Biochemist: Which surface does the nanobody cover? The target is a RanBD1 domain-containing protein from Oomycota, possibly just one domain of it.

Target sequence: SDSPDDDCVFDAEKAKVFEFKKDEKRWADKGLHPLKVLVNKDSKKARILVRNEIGKIVLNSSLYKGMSIKAHETKGKKTGVIVSLQVDGAMTQYLLKVNAAKVDEFTKALEKAAASS

Starting nanobody: EVQLQASGGGLVQAGGSLRLSCAASRSDIKEYEFGWYRQAPGKQRELVASIDEFGETDYPDSVKGRFAISRDNAENTVYLQMNSLKPEDTAVYYCNTFGLDMGDFWGQGTQVTVSS

The predicted pose of the binder on its target:
Amino acid sequence: SDSPDDDCVFDAEKAKVFEFKKDEKRWADKGLHPLKVLVNKDSKKARILVRNEIGKIVLNSSLYKGMSIKAHETKGKKTGVIVSLQVDGAMTQYLLKVNAAKVDEFTKALEKAAASS
Amino acid sequence: EVQLQASGGGLVQAGGSLRLSCAASRSDIKEYEFGWYRQAPGKQRELVASIDEFGETDYPDSVKGRFAISRDNAENTVYLQMNSLKPEDTAVYYCNTFGLDMGDFWGQGTQVTVSS
Repeated sequence: SDSPDDDCVFDAEKAKVFEFKKDEKRWADKGLHPLKVLVNKDSKKARILVRNEIGKIVLNSSLYKGMSIKAHETKGKKTGVIVSLQVDGAMTQYLLKVNAAKVDEFTKALEKAAASS
Repeated sequence: EVQLQASGGGLVQAGGSLRLSCAASRSDIKEYEFGWYRQAPGKQRELVASIDEFGETDYPDSVKGRFAISRDNAENTVYLQMNSLKPEDTAVYYCNTFGLDMGDFWGQGTQVTVSS
């Protein structure tokens, strides 16, 4: 995390971000960017933070208790997760792909952070 | 949209090597997962190599150790290095992307013929 108020509990140098467009029934490509899961040191509230190369926010959304974290598979391997997040006042599905070697770590970090929110 | 062109095929003797190229336009290849496929007459199209956006590669047993997929982001090109070629490798080779919104557009592909 770049914030002294947050603990970074998961860090992926690259994550592929897709946003589901209900009206088009397709996943919109939001790019390949660093991703962090952050937990506020005081409140213990957790969030996913994705910034592009110039530091602009691609995704910054709170985790919550009971959120669904669904495995996403490519060619029989787990390559990411599908989650529903509140963005601009609406619940929106995101597909977050990471290196397959990190998927289990990513999933566990999300589950733990969401449970403590 | 990604536009893909496969090239580099030709006639080669058994035991020889070829390098196929797949040039992409309109998008950075580093953001996509790519696959090389082949189809011989009367057979189903099969995946022979893949490389994901994180650099992980995969191959079926029939070509493992002989074929290598790679990506050159500066040239915006995906390659298939084919070594120790066998007559059974004779096919039309295609490149395509894996994507949630990609269709079944295969393009022309490139013919590889391996003679005894």

Structural biologist: The modelled site spans several strands and their adjoining loops, mixing lysines with aromatic and aliphatic side chains. The starting nanobody has no reliable placement on it. All structures and outcomes here come from computational prediction, with nothing measured at the bench. Numbering runs sequentially along each chain, without an antibody scheme.

Biochemist: The first round is Y32H+L100I, in CDR1 and CDR3. What happens?

Structural biologist: The predicted effect is positive, and this becomes the reference, the design that later edits build on and are compared with. The nanobody now takes a defined position, with I100 against the target's F18, W27 and L95, while H32 only grazes target K16. Branched isoleucine plausibly suits that hydrophobic patch, but neither edit is tested alone.

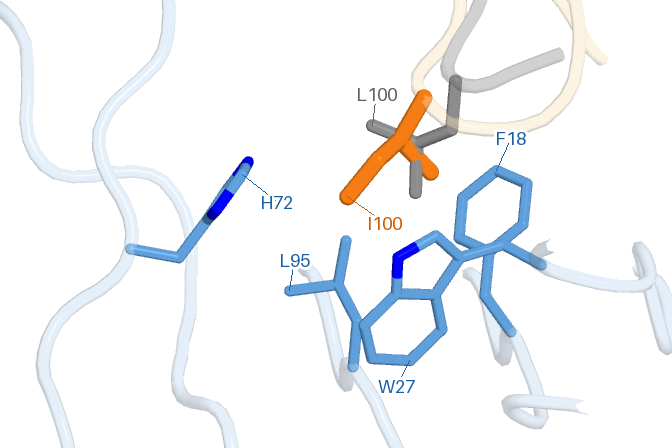
L100I beside target F18, W27, H72 and L95, with the old side chain gray, the new one orange and target residues blue. The close-ups each come from a single predicted structure, whose polar contacts are dashed; the discussion ignores those that don't recur across predictions.

Biochemist: What about K30R+E53S, in CDR1 and CDR2?

Structural biologist: A large negative effect is predicted. In the reference, K30 has no stable partner, whereas E53 forms a salt bridge with target K97. The variant cannot be placed reliably. Serine's lack of charge could explain that, though arginine may contribute.

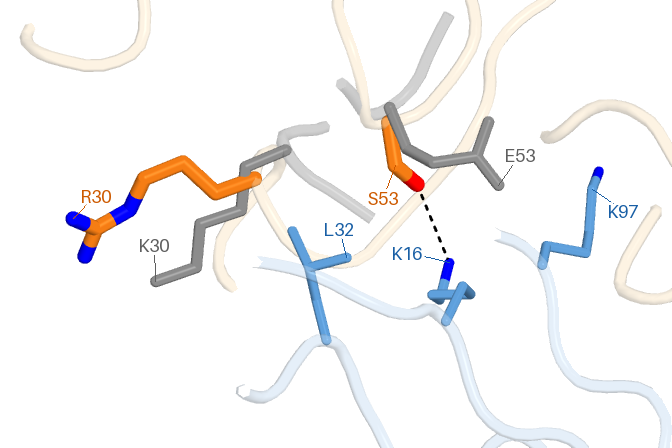
E53S and K30R, with target K16, L32 and K97.

Biochemist: And E53D alone?

Structural biologist: Its predicted effect is also strongly negative, with no dependable binding position. Aspartate keeps the charge but is one methylene shorter, so in this loop context it may reach target K97 poorly.

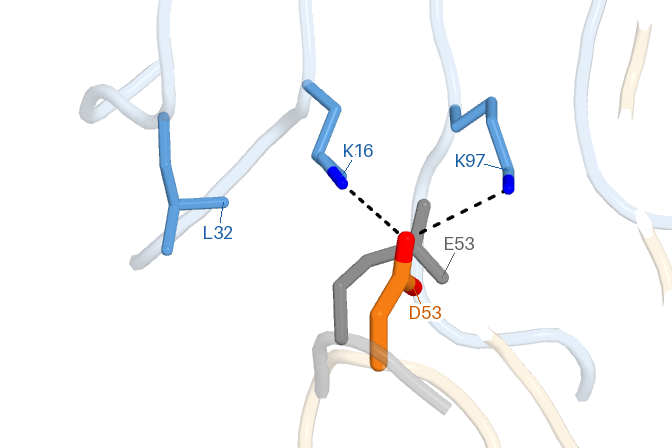
E53D near target K16, L32 and K97.

Biochemist: How does E31V+F54L, again in CDR1 and CDR2, fare?

Structural biologist: The prediction is sharply negative. The reference's E31 makes a backbone hydrogen bond to target K16, although it lies near the like-charged D29. Binder F54 rests against target K14, L32, K97, V98 and N99. With both replaced, the complex becomes uncertain, and either edit could be responsible.

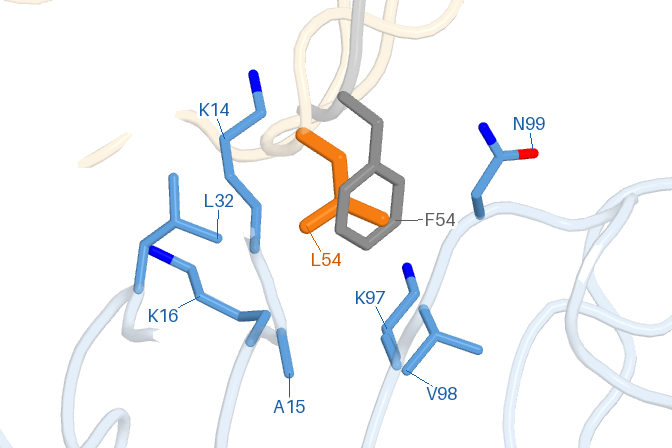
F54L among target K14, K16, L32, K97, V98 and N99.

Biochemist: What does F54L do by itself?

Structural biologist: It is enough for a large negative predicted effect, again without a settled placement. Leucine is hydrophobic too, but with these neighbors it may not replace the ring's broad contact with target L32, V98 and the lysine stems.

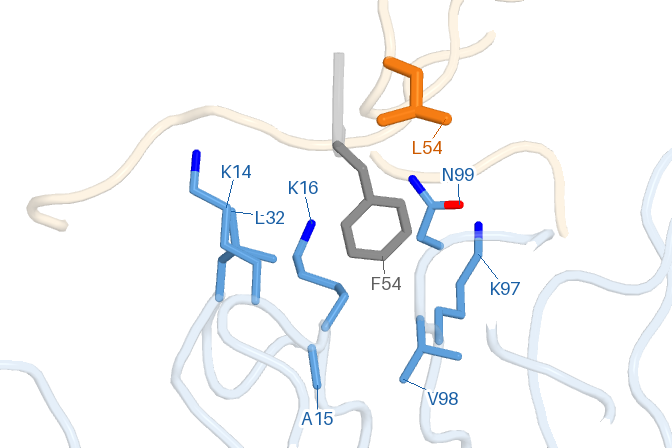
F54L, with target K14, K16, L32, K97, V98 and N99.

Biochemist: And I29V, in CDR1?

Structural biologist: The predicted effect is about neutral, so the reference keeps I29. Neither residue consistently touches the target, which may be why trimming a carbon matters little.

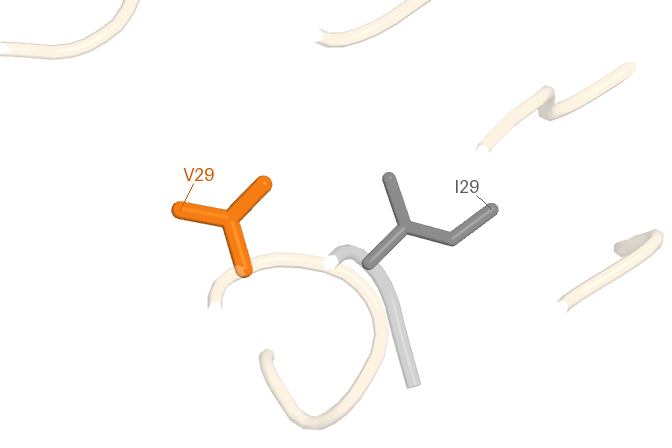
I29V, with no target residue close enough to draw.

Biochemist: What comes of F54L+G99A+D101F, spanning CDR2 and CDR3?

Structural biologist: A strongly negative prediction, with no trustworthy complex. In the reference, G99 has no regular contact, while D101 lies against target F18 and W27, near the like-charged D29. Phenylalanine removes that charge, yet the combination does not offset F54L, which is damaging alone.

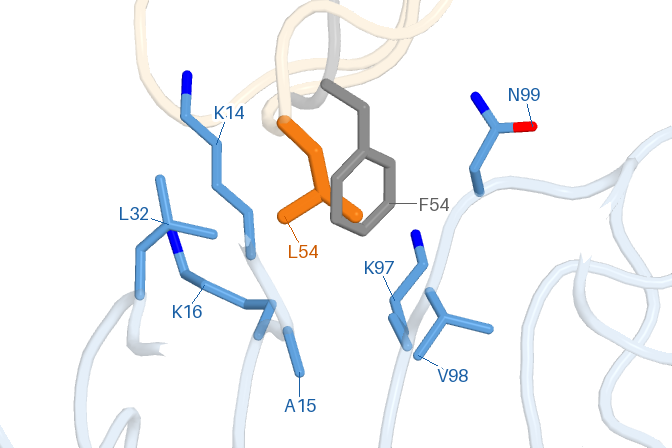
F54L facing target K14, K16, L32, K97, V98 and N99.

Biochemist: And E31I+F54S+E56D, in CDR1 and CDR2?

Structural biologist: The predicted effect is large and negative, and the placement is unresolved. Serine gives up most of F54's packing surface, and shortening E56 could disturb its hydrogen bond to target N99. Their shares cannot be separated from that of E31I.

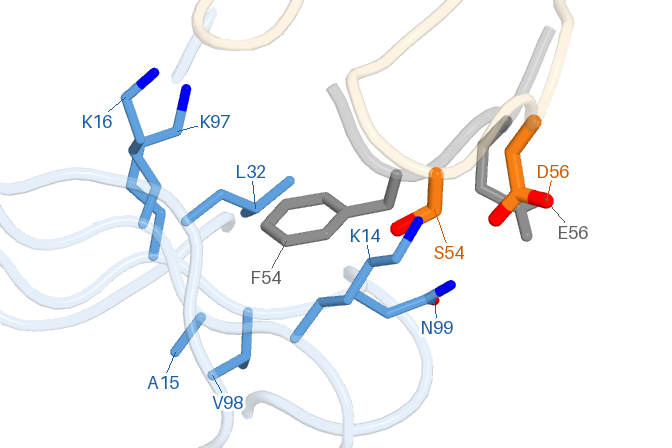
F54S and E56D laid onto the reference's pose, with target K14, K16, L32, K97, V98 and N99.

Biochemist: What about E53D+F54L+D101N, in CDR2 and CDR3?

Structural biologist: Here the predicted effect is positive, and all three edits enter the reference. D53 keeps the salt bridge to target K97 and packs against both it and K16. L54 covers target L32, K97 and V98. N101 leaves target F18, lies against R26 and W27, and hydrogen-bonds to W27's backbone. In CDR1, the backbone hydrogen bond to target K16 passes from E31 to K30, and E31 settles against target F18 and D29.

Biochemist: How does that square with E53D and F54L individually?

Structural biologist: Their effects depend on context. Asparagine removes a negative charge near target D29 and offers a hydrogen bond donor, perhaps allowing a seating that suits shorter CDR2 side chains. But D101N is not isolated, and the CDR2 edits might also compensate for each other.

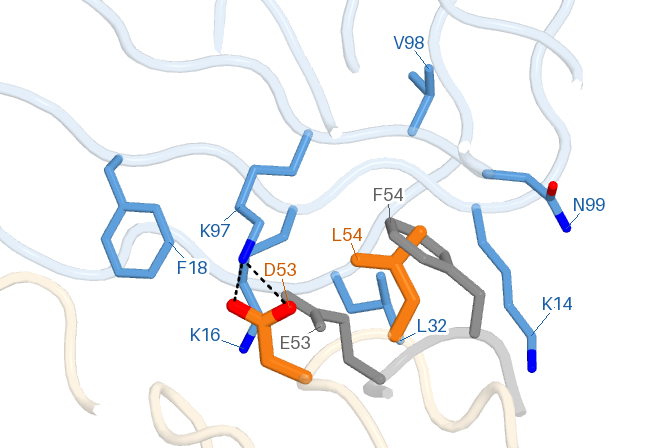
F54L and E53D, with target K14, K16, F18, L32, K97, V98 and N99.

Biochemist: What does K30N do in CDR1?

Structural biologist: It has a positive predicted effect and joins the reference. N30 retains the backbone hydrogen bond to target K16, and binder L54 gains packing on that lysine. The binder also loses some contacts: E33 with target T74, D53's packing on K97, and N96's hydrogen bond to K75. Removing a positive charge near K16 may help, though the contacts alone do not explain the gain.

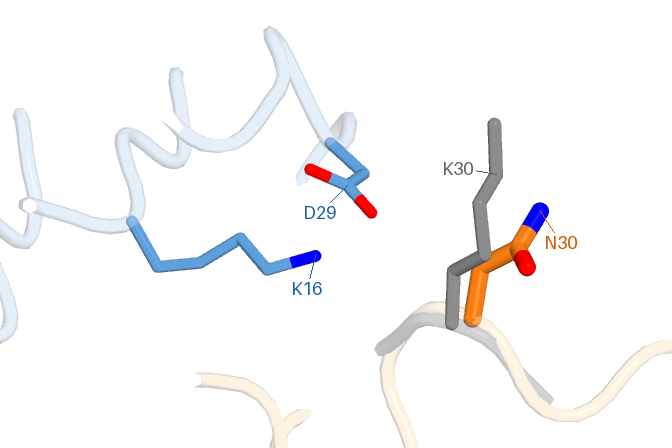
K30N beside target K16 and D29.

Biochemist: And G55D+E56S+N101F, in CDR2 and CDR3?

Structural biologist: That is strongly negative in the prediction, leaving no reliable arrangement. The reference's G55 has no steady partner, but E56 forms a salt bridge with target K14 and both packs against and hydrogen-bonds to N99. Serine cannot keep that charge pair, and phenylalanine replaces the small amide beside target W27. Any of the edits could contribute.

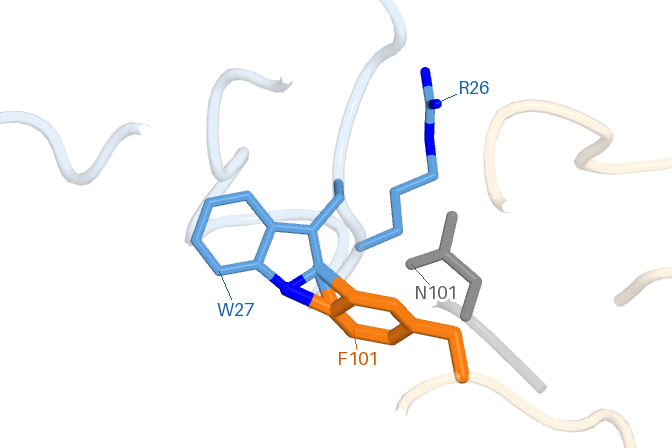
N101F beside target R26 and W27.

Biochemist: What about G55D+N101F?

Structural biologist: The predicted effect remains strongly negative, and the docking remains uncertain. Keeping E56, the partner of target K14, is therefore not enough to support the other edits.

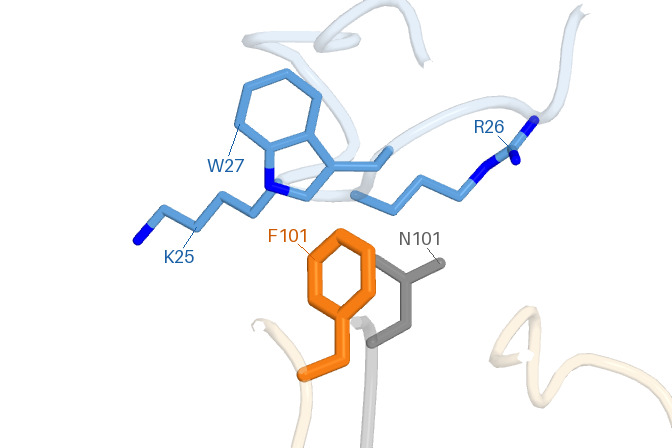
N101F, with target K25, R26 and W27.

Biochemist: And N101F+M102G, both in CDR3?

Structural biologist: Another large negative predicted effect, without a defined complex. M102 makes no lasting target contact in the reference. Suspicion falls on the recurring N101F, although glycine could also loosen the loop.

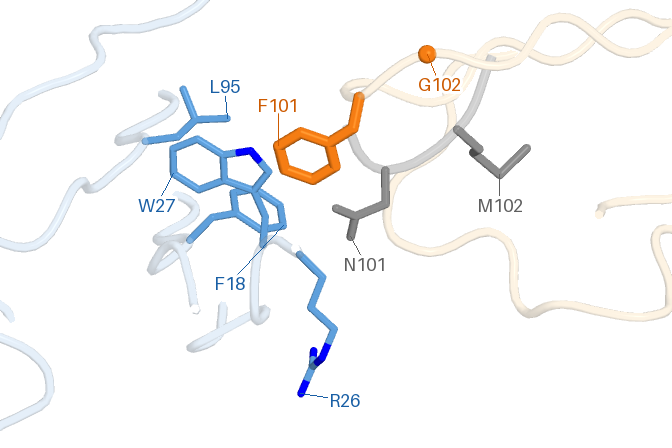
N101F and M102G, with target F18, R26, W27 and L95.

Biochemist: What does N101F give alone?

Structural biologist: By itself it is strongly negative, and the predicted placement dissolves. A ring might seem a good partner for target R26 and W27, but it is bulky and lacks asparagine's hydrogen-bonding group. I infer that this spot prefers something small and polar.

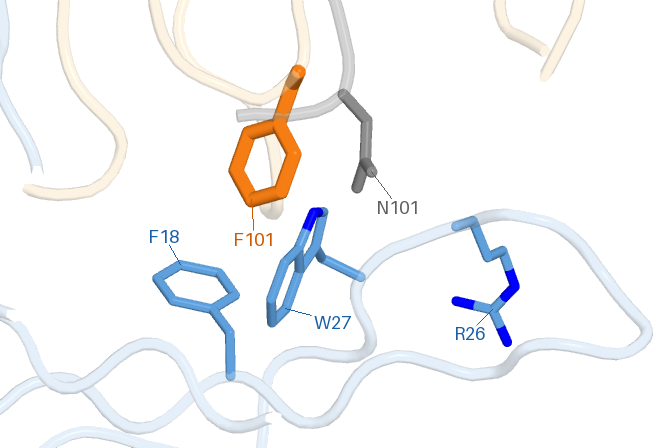
N101F near target F18, R26 and W27.

Biochemist: How about F34M+E56S+M102G, one edit in each CDR?

Structural biologist: The predicted effect is negative. S56 still hydrogen-bonds to target N99 but loses the packing there and the K14 salt bridge. Binder positions 34 and 102 have no consistent contact before or after, yet binder D104 loses its salt bridge to target K75. Either lost charge pair could matter.

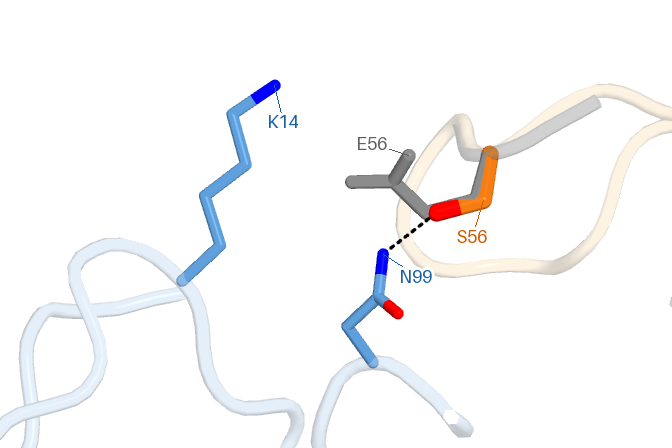
E56S beside target K14 and N99.

Biochemist: And D53E, restoring the original CDR2 residue?

Structural biologist: The reversal has a negative predicted effect. E53 keeps the contact with target K16 and the bridge to K97, and adds packing on K97. Binder N30, E33 and N96 gain contacts with target D29, T74 and K75 respectively, while L54 loses its packing on K16 and F98 on K75. Added contacts need not mean a better fit, and the preferred length here seems to depend on the surrounding residues.

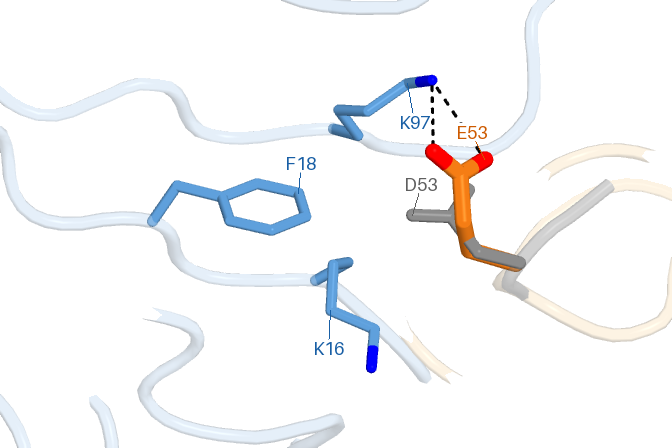
D53E, with target K16, F18 and K97.

Biochemist: What does M102G do alone?

Structural biologist: The prediction is negative. Neither residue holds a target contact, but the bridge from binder D104 to target K75 disappears again, perhaps because glycine makes CDR3 more flexible. So the earlier decline with F34M+E56S+M102G cannot simply be assigned to E56S.

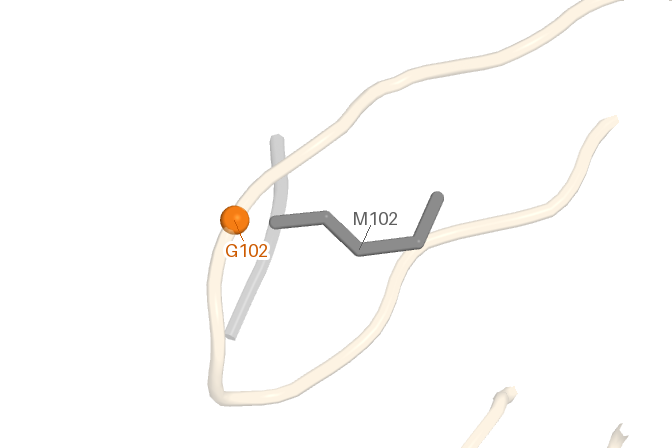
M102G, with no target residue near enough to show.

Biochemist: And G55D alone, in CDR2?

Structural biologist: A negative effect is predicted. Like glycine, D55 finds no stable partner. Binder D53 gains packing on target K97, but N30 and L54 lose their contacts with K16, and D104 its bridge to K75. Glycine may permit a turn that aspartate distorts.

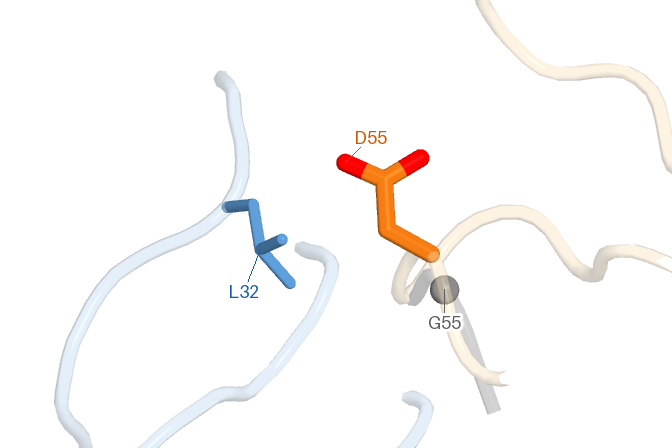
G55D near target L32.

Biochemist: What about N101Y, in CDR3?

Structural biologist: Its predicted effect is strongly negative. Where asparagine fits against target R26 and W27, tyrosine yields no credible placement. Its hydroxyl apparently cannot compensate for the ring's bulk, consistent with the phenylalanine result.

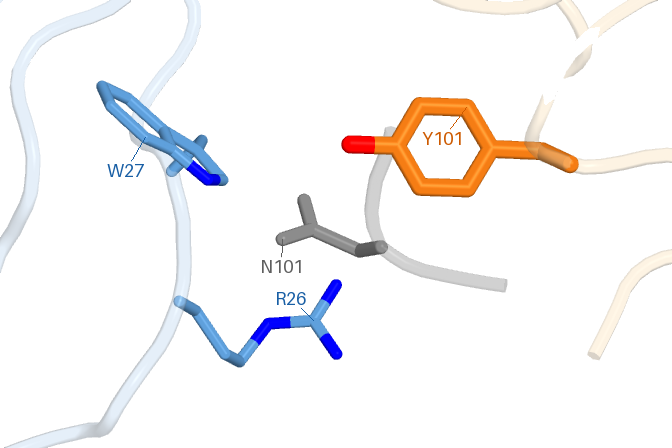
N101Y laid onto the reference's pose, with target R26 and W27.

Biochemist: Which design comes out best overall?

Structural biologist: The one carrying K30N+Y32H+E53D+F54L+L100I+D101N. It is predicted to be far better than the start, with moderate confidence in its interface.

Final sequence: EVQLQASGGGLVQAGGSLRLSCAASRSDINEHEFGWYRQAPGKQRELVASIDDLGETDYPDSVKGRFAISRDNAENTVYLQMNSLKPEDTAVYYCNTFGINMGDFWGQGTQVTVSS

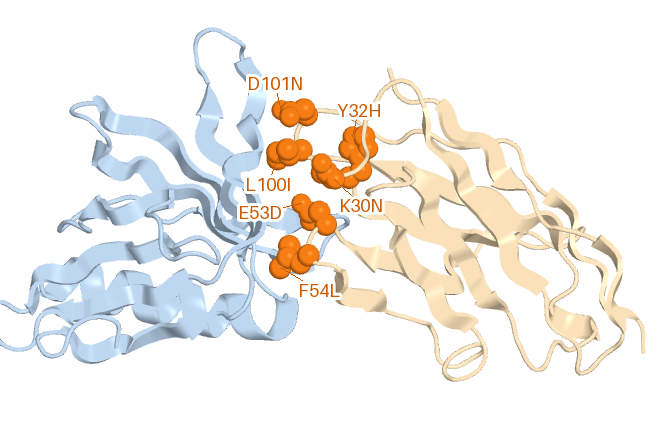
The whole final complex, with the target pale blue, the binder pale orange and side chains that differ from the start as orange spheres.

Biochemist: What does this target want from a binder?

Structural biologist: The predictions favor acidic side chains facing its lysines: binder E33 and D53 at K97, E56 at K14, and D104 at K75. They also favor hydrophobic packing, with binder I100 on F18, W27 and L95, L54 on K16, L32, K97 and V98, and F98 on T74 and K75. Neutral asparagine suits binder position 30, near target K16, and position 101, beside W27's backbone.

They disfavor aromatic rings at binder position 101, aspartate in place of G55, and glycine in place of M102, even though those last two positions make no steady target contact. Positions 53 and 54 are best chosen along with their context: aspartate and leucine are favored together with N101, while either introduced alone is strongly disfavored.